Side chain changes in a minibinder against a DUF937 domain-containing protein

A methionine on one helix of the target, a DUF937 domain-containing protein, gave this site its character: a flexible, oily side chain surrounded by leucines, asparagines and serines. A 91-residue minibinder was modelled against it and mutated, each mutant being built on and compared with the best design so far, the reference. Every structure and effect on binding here came from computation, not experiment.

Target sequence: MNLEALLGLLQGQDLGQLAEQVGGNEGQVKNGVMAALPAMLTALSKNTGTEKGAQELNNALETKHDGSILNNLSGYLSNPDLKDGAGILNHLFGSQTSNVANAVSQSSGLDSNGSMKMLQMLAPVLMGMLGQQKKQNNLDAEGIGNLTSMLASNFGSEAGASGIMEAVTNLLDANKDGNVMDDIMGMVGKLFGGSK

Starting binder: SKLIILAKIIKNIQKMIRLLLENGEIGLGLKLFKHVKLIMKGKFTVEDGEKTIELAKGTVKYAKENYPNGEEYEKTYKEIKKAVEEFKKAN

The predicted pose of the binder on its target:
Amino acid sequence: MNLEALLGLLQGQDLGQLAEQVGGNEGQVKNGVMAALPAMLTALSKNTGTEKGAQELNNALETKHDGSILNNLSGYLSNPDLKDGAGILNHLFGSQTSNVANAVSQSSGLDSNGSMKMLQMLAPVLMGMLGQQKKQNNLDAEGIGNLTSMLASNFGSEAGASGIMEAVTNLLDANKDGNVMDDIMGMVGKLFGGSK
Amino acid sequence: SKLIILAKIIKNIQKMIRLLLENGEIGLGLKLFKHVKLIMKGKFTVEDGEKTIELAKGTVKYAKENYPNGEEYEKTYKEIKKAVEEFKKAN
Repeated sequence: MNLEALLGLLQGQDLGQLAEQVGGNEGQVKNGVMAALPAMLTALSKNTGTEKGAQELNNALETKHDGSILNNLSGYLSNPDLKDGAGILNHLFGSQTSNVANAVSQSSGLDSNGSMKMLQMLAPVLMGMLGQQKKQNNLDAEGIGNLTSMLASNFGSEAGASGIMEAVTNLLDANKDGNVMDDIMGMVGKLFGGSK
Repeated sequence: SKLIILAKIIKNIQKMIRLLLENGEIGLGLKLFKHVKLIMKGKFTVEDGEKTIELAKGTVKYAKENYPNGEEYEKTYKEIKKAVEEFKKAN
């Protein structure tokens, strides 16, 4: 499942609802979703890089985010759970949440308040998608960590998504840890001739 | 250098993962991604390389039985095998 597949869950039926909720047009909302989902996946991937973070996400998916939100996505988007979304964003980004909203705003043309609301609306949707995949693939905490990392890595090859994902990584990463992973990912980017 | 060879292995494994994700095969994608994680952690051995080839070969067999784009999987498998063989020669 790539970024276009995730966006496909929202396209055509739900962009108008999103536009009305966040105070934008459908073009801005499409660009906002294309920035917001990779931003949240980047943070999830980093948070689940530890056993503790992977266990915390796994528990949240088992208890709060089983994928049922996807059964009536348009109903949810008409009356979104902004409190649940805000809680998820605080867990993902902490004090950097407003900076991430600003990055989404710059990528989409939405104002900062609209970008924040979009993030709050979409956070439970992304958790629901992960919860559904956890159930379908019988994933444990390590499996959930691998899922978030696999999805985040896959989006790094898509134009536009790589820029916002790099910005979120920089915001969340107080220090470059300097491990082999960073060197290899940089070289994968250089060898990835189709990335443009 | 070893990093260039490892980057080639990752690149080609990720191509096969993309093919699997496009066909909705999340579980098989995750099996291959475990090998990417070993490379990223600096823990990828020659034995891991042999297991990567075996998993990719089994993935090609499965894809040819279930999807019309089996030829793309086979092309990608050949590149994975080539890159892993370069890694084995360097170690």

The first mutant combined I to K at position 10 with F to H at position 33. In the binder's first helix, I10 had rested on target V188, and in its second, F33 had lain against target N146, S149 and M150. The predicted effect was highly favorable, and this became the reference. The binder shifted, K10 found no steady partner, and H33 hydrogen bonded to target S149 and the M150 backbone while packing against both. Binder R18 gained a salt bridge to target E158, and binder L21 stopped packing against target M1. Histidine plausibly suited this half-polar spot, though neither mutation was tested alone.

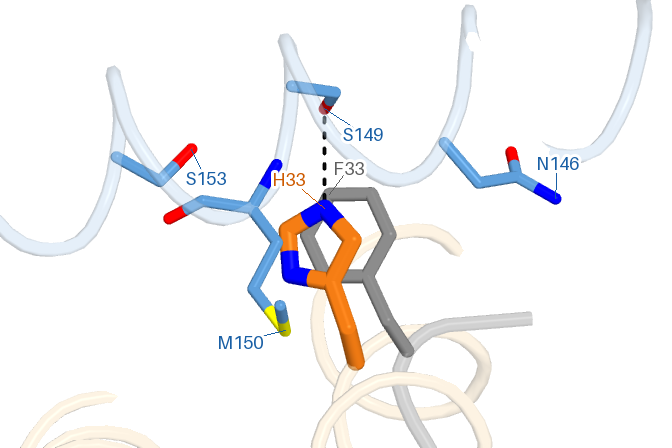
F to H at position 33 beside target S149 and M150, with the old side chain gray, the new one orange and target residues blue. These views use one predicted model apiece and draw its polar contacts as dashes; the description keeps to bonds found in a majority of the models.

Next came I to T at position 26 with L to F at position 30, both in the second helix. I26 had touched target M1, Q133 and N137, and L30 had nestled among target L139, N146, L147 and M150. The pair seemed to hurt predicted binding badly. T26 hydrogen bonded to Q133 but lost M1, and F30 lost N146. Reduced nonpolar surface or an ill-fitting ring could have been responsible.

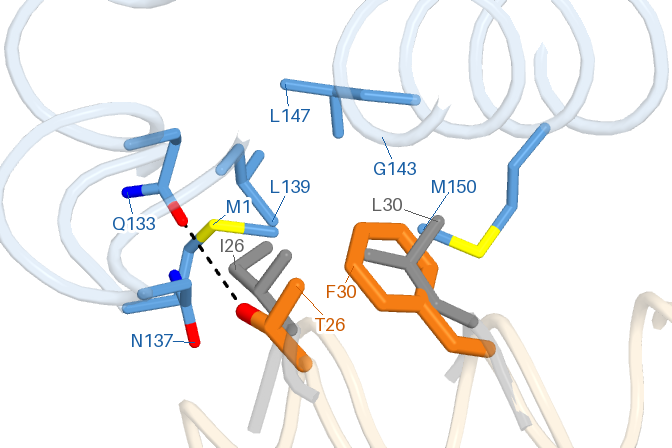
I to T at position 26 and L to F at position 30, with target Q133, N137, L139, L147 and M150.

G to N at position 29 added a side chain where the second helix had only grazed target M150. The modelled complex was likely much looser than the reference. N29 did pack against M150, so contacts alone did not explain the loss. Perhaps burying an amide without a hydrogen bond partner was costly.

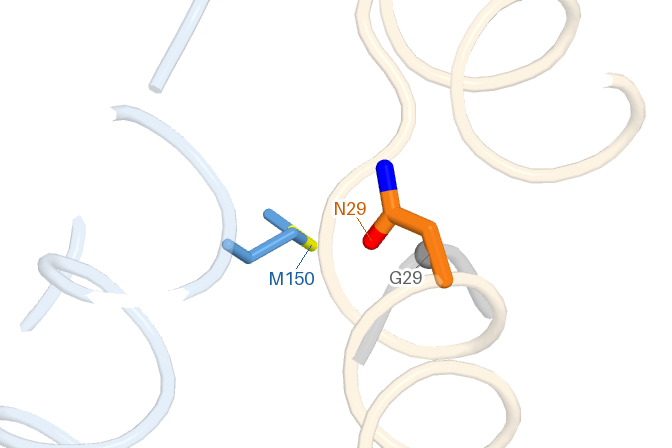
G to N at position 29, with target M150.

L to A at position 21 shortened a first-helix residue that had leaned on target L3, M150 and N154. Binding was expected to weaken sharply. Alanine merely brushed target L3, suggesting that leucine's reach was needed to fill this largely nonpolar patch.

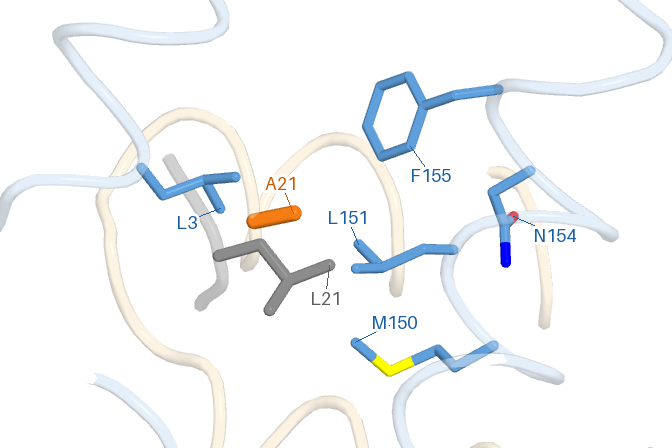
L to A at position 21, with target L3, M150, L151 and N154.

G to Y at position 24 was paired with L to Y at position 30. G24, in the binder's connecting loop, had skimmed target M1, while L30 had occupied the patch around target L147 and M150. The pair appeared to impair modelled binding severely. No reliable pose emerged, so crowding by the large rings was only a guess.

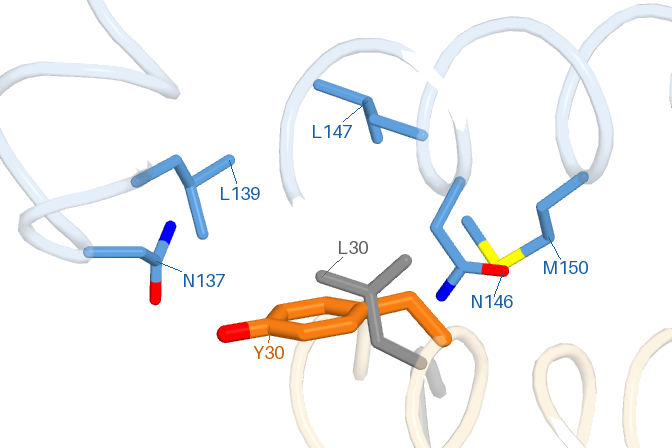
L to Y at position 30, with target L139, N146, L147 and M150.

Another mutant carried L to I at position 30 and H to A at position 33, changing that same leucine and the histidine bonded to target S149 and M150. The computed effect was strongly unfavorable. The binder could not be placed with confidence. Alanine could not have made histidine's side chain hydrogen bonds, and isoleucine branches closer to the backbone than leucine, so either might have contributed.

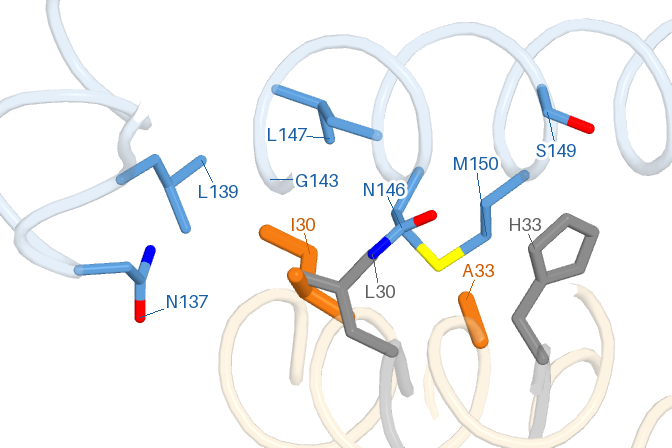
L to I at position 30 and H to A at position 33, with target L139, L147, S149 and M150.

E to N at position 22 removed a first-helix charge that had lightly touched target E4 and L7. It seemed not to matter for predicted binding and was not kept. N22 made no lasting contact, as would fit a peripheral position.

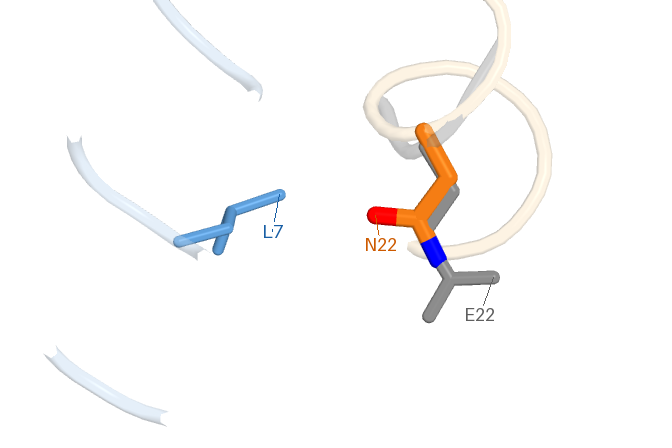
E to N at position 22, with target L7.

G to N at position 24 replaced the loop glycine that had skimmed target M1. The modelled complex was likely tighter, and N24 joined K10 and H33 in the reference. The asparagine only grazed target Q133, which hardly explained the gain. It may have suited the turn, since asparagine tolerates some backbone shapes typical of glycine.

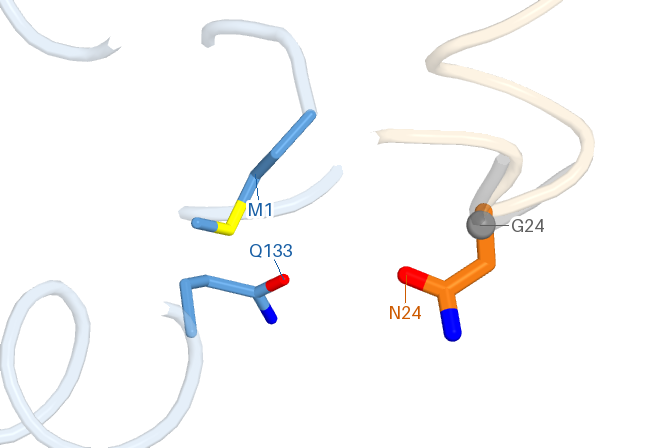
G to N at position 24, with target M1 and Q133.

R to K at position 18 came with M to R at position 40. On the first helix, R18 had a hydrogen bond to target S157 and a salt bridge to E158, while M40 on the second had just reached target S153. Binding was expected to remain about the same, and the reference stayed. K18 lost both links and brushed target N154, while R40 hydrogen bonded to S153. The changes may have cancelled, or both mattered little.

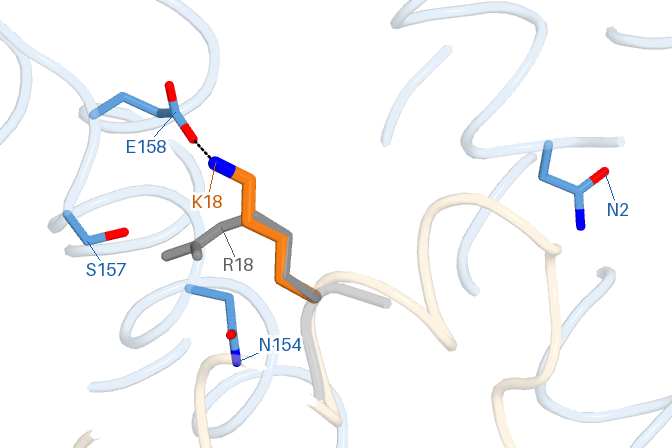
R to K at position 18, with target N154, S157 and E158.

R to N at position 18 with K to I at position 34 replaced the same arginine and a second-helix lysine in faint contact with target N146. This appeared to leave modelled binding unaffected, and neither was kept. N18 hydrogen bonded to target N2, and I34 had no stable contact. Binder I17 gained packing against target N154, and binder L21 a backbone hydrogen bond to target M1, possibly offsetting the lost salt bridge.

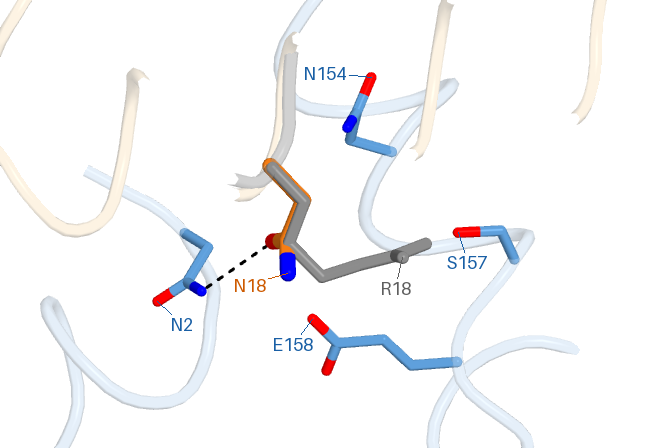
R to N at position 18, with target N2, N154, S157 and E158.

I to R at position 26 was combined with K to L at position 37. I26 had lain against target M1, Q133 and N137, and K37, farther along the second helix, had hydrogen bonded to target N146. The predicted effect was very unfavorable. With no dependable pose, I could not tell whether the new charge or the lost hydrogen bond donor mattered more.

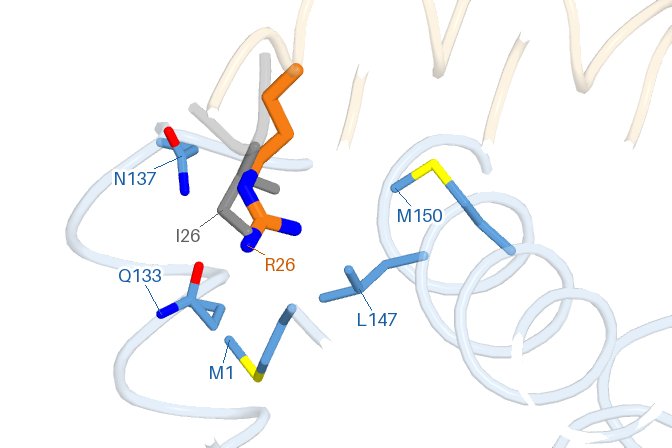
I to R at position 26, with target M1, Q133 and N137.

Q to S at position 14 and R to F at position 18 altered neighboring turns of the first helix. Q14 had grazed target S153 and N154, and R18 had engaged S157 and E158. The pair seemed to hurt computed binding. S14 scarcely reached N154, and F18 lay against E158, where a nonpolar ring was probably a poor partner for the carboxylate.

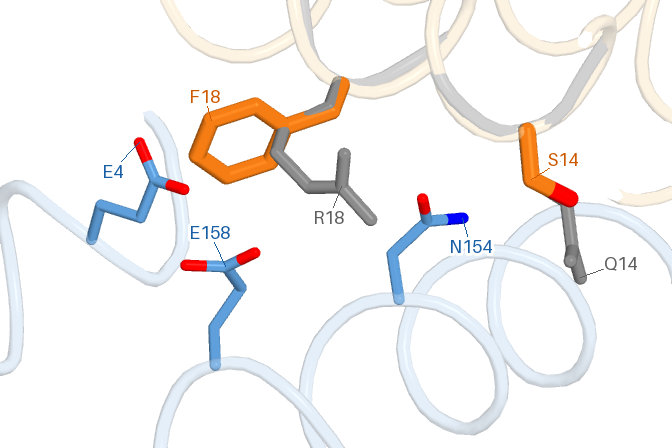
Q to S at position 14 and R to F at position 18, with target E4, N154 and E158 and the old binder laid onto the new pose.

R to N at position 18 returned alongside I to E at position 26, replacing the partners of target S157 and E158 and of target M1, Q133 and N137. The modelled complex was likely looser. N18 made only glancing contacts, while E26 hydrogen bonded to the M1 backbone and kept Q133 but lost N137. Since N18 had been tolerated earlier, glutamate was the likelier culprit, though it was not isolated.

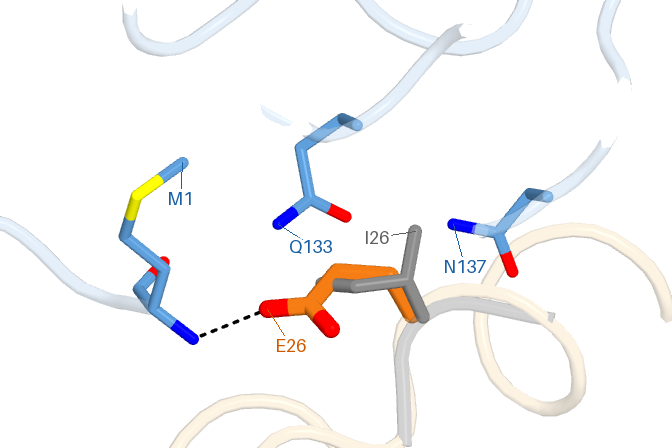
I to E at position 26, with target M1, Q133 and N137 and the old binder laid onto the new pose.

I to Y at position 26 with H to T at position 33 exchanged that isoleucine and the histidine bonded to target S149 and M150. Binding was expected to weaken. Y26 rested on target N2 and Q133, and T33 kept its packing against M150 but made no hydrogen bonds. A new bond from the backbone of binder G27 to target N137 apparently did not compensate.

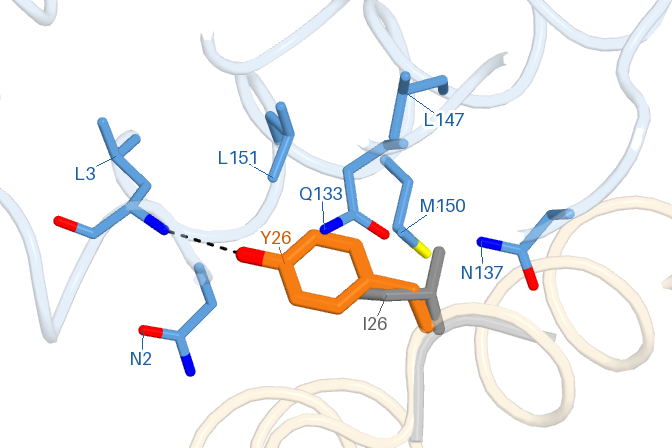
I to Y at position 26, with target N2, Q133 and N137.

Q to L at position 14 came with G to K at position 27. Q14 had lightly touched target S153 and N154, as G27 in the second helix had target N137. The pair appeared to enhance modelled binding and was kept. L14 packed against S153 and hydrogen bonded through its backbone to N154, while K27 lay along N137 and bonded to its backbone. Binder R18 lost its bond to target S157, and binder L21 its packing against target M150. Firmer contacts on both helices probably outweighed those losses, though the credit could not be divided.

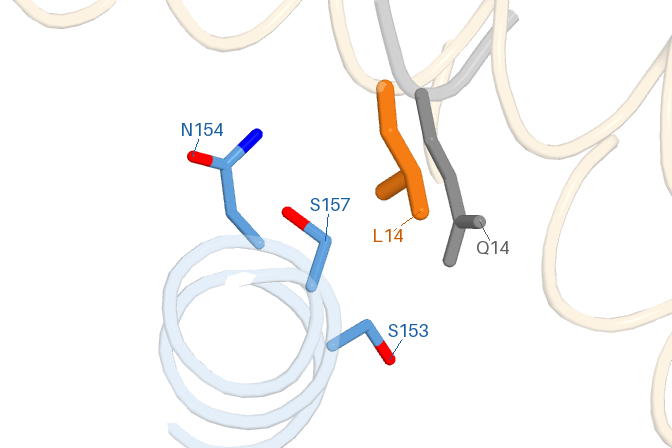
Q to L at position 14, with target S153, N154 and S157.

That mutant was the best overall, carrying K10, L14, N24, K27 and H33, and was predicted to bind far better than the start.

Final binder: SKLIILAKIKKNILKMIRLLLENNEIKLGLKLHKHVKLIMKGKFTVEDGEKTIELAKGTVKYAKENYPNGEEYEKTYKEIKKAVEEFKKAN

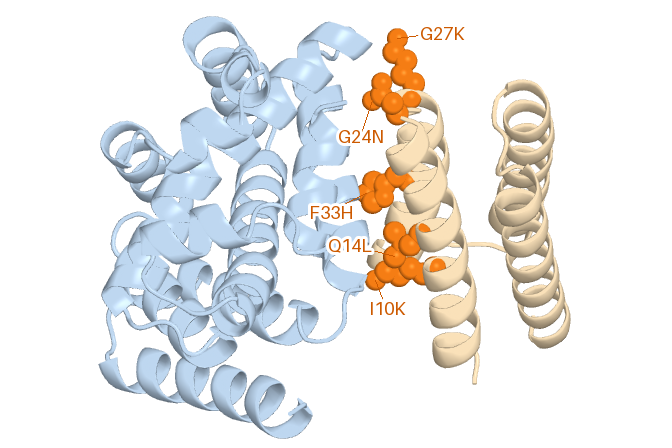
The whole final complex, with the target pale blue, the binder pale orange and side chains that differ from the start as orange spheres.

The predictions favored an aliphatic center: binder I17 and L30 against target M150, L21 against target L3, L151 and N154, and I26 against target Q133 and N137. Of these, only L21 was tested alone. Around that center they favored residues that both packed and hydrogen bonded, namely H33 at target S149 and M150, L14 at target S153 and N154, and K27 at target N137. Asparagine suited loop position 24, finally resting on target M1. Binder K37 and R18 supplied polar links to target N146 and E158, although R18 looked replaceable by lysine or asparagine.

They disfavored shrinking binder L21 to alanine or putting asparagine at position 29. With the caveat that these were paired mutations, they also disfavored phenylalanine at 18 and every replacement tried for I26, L30, H33 or K37.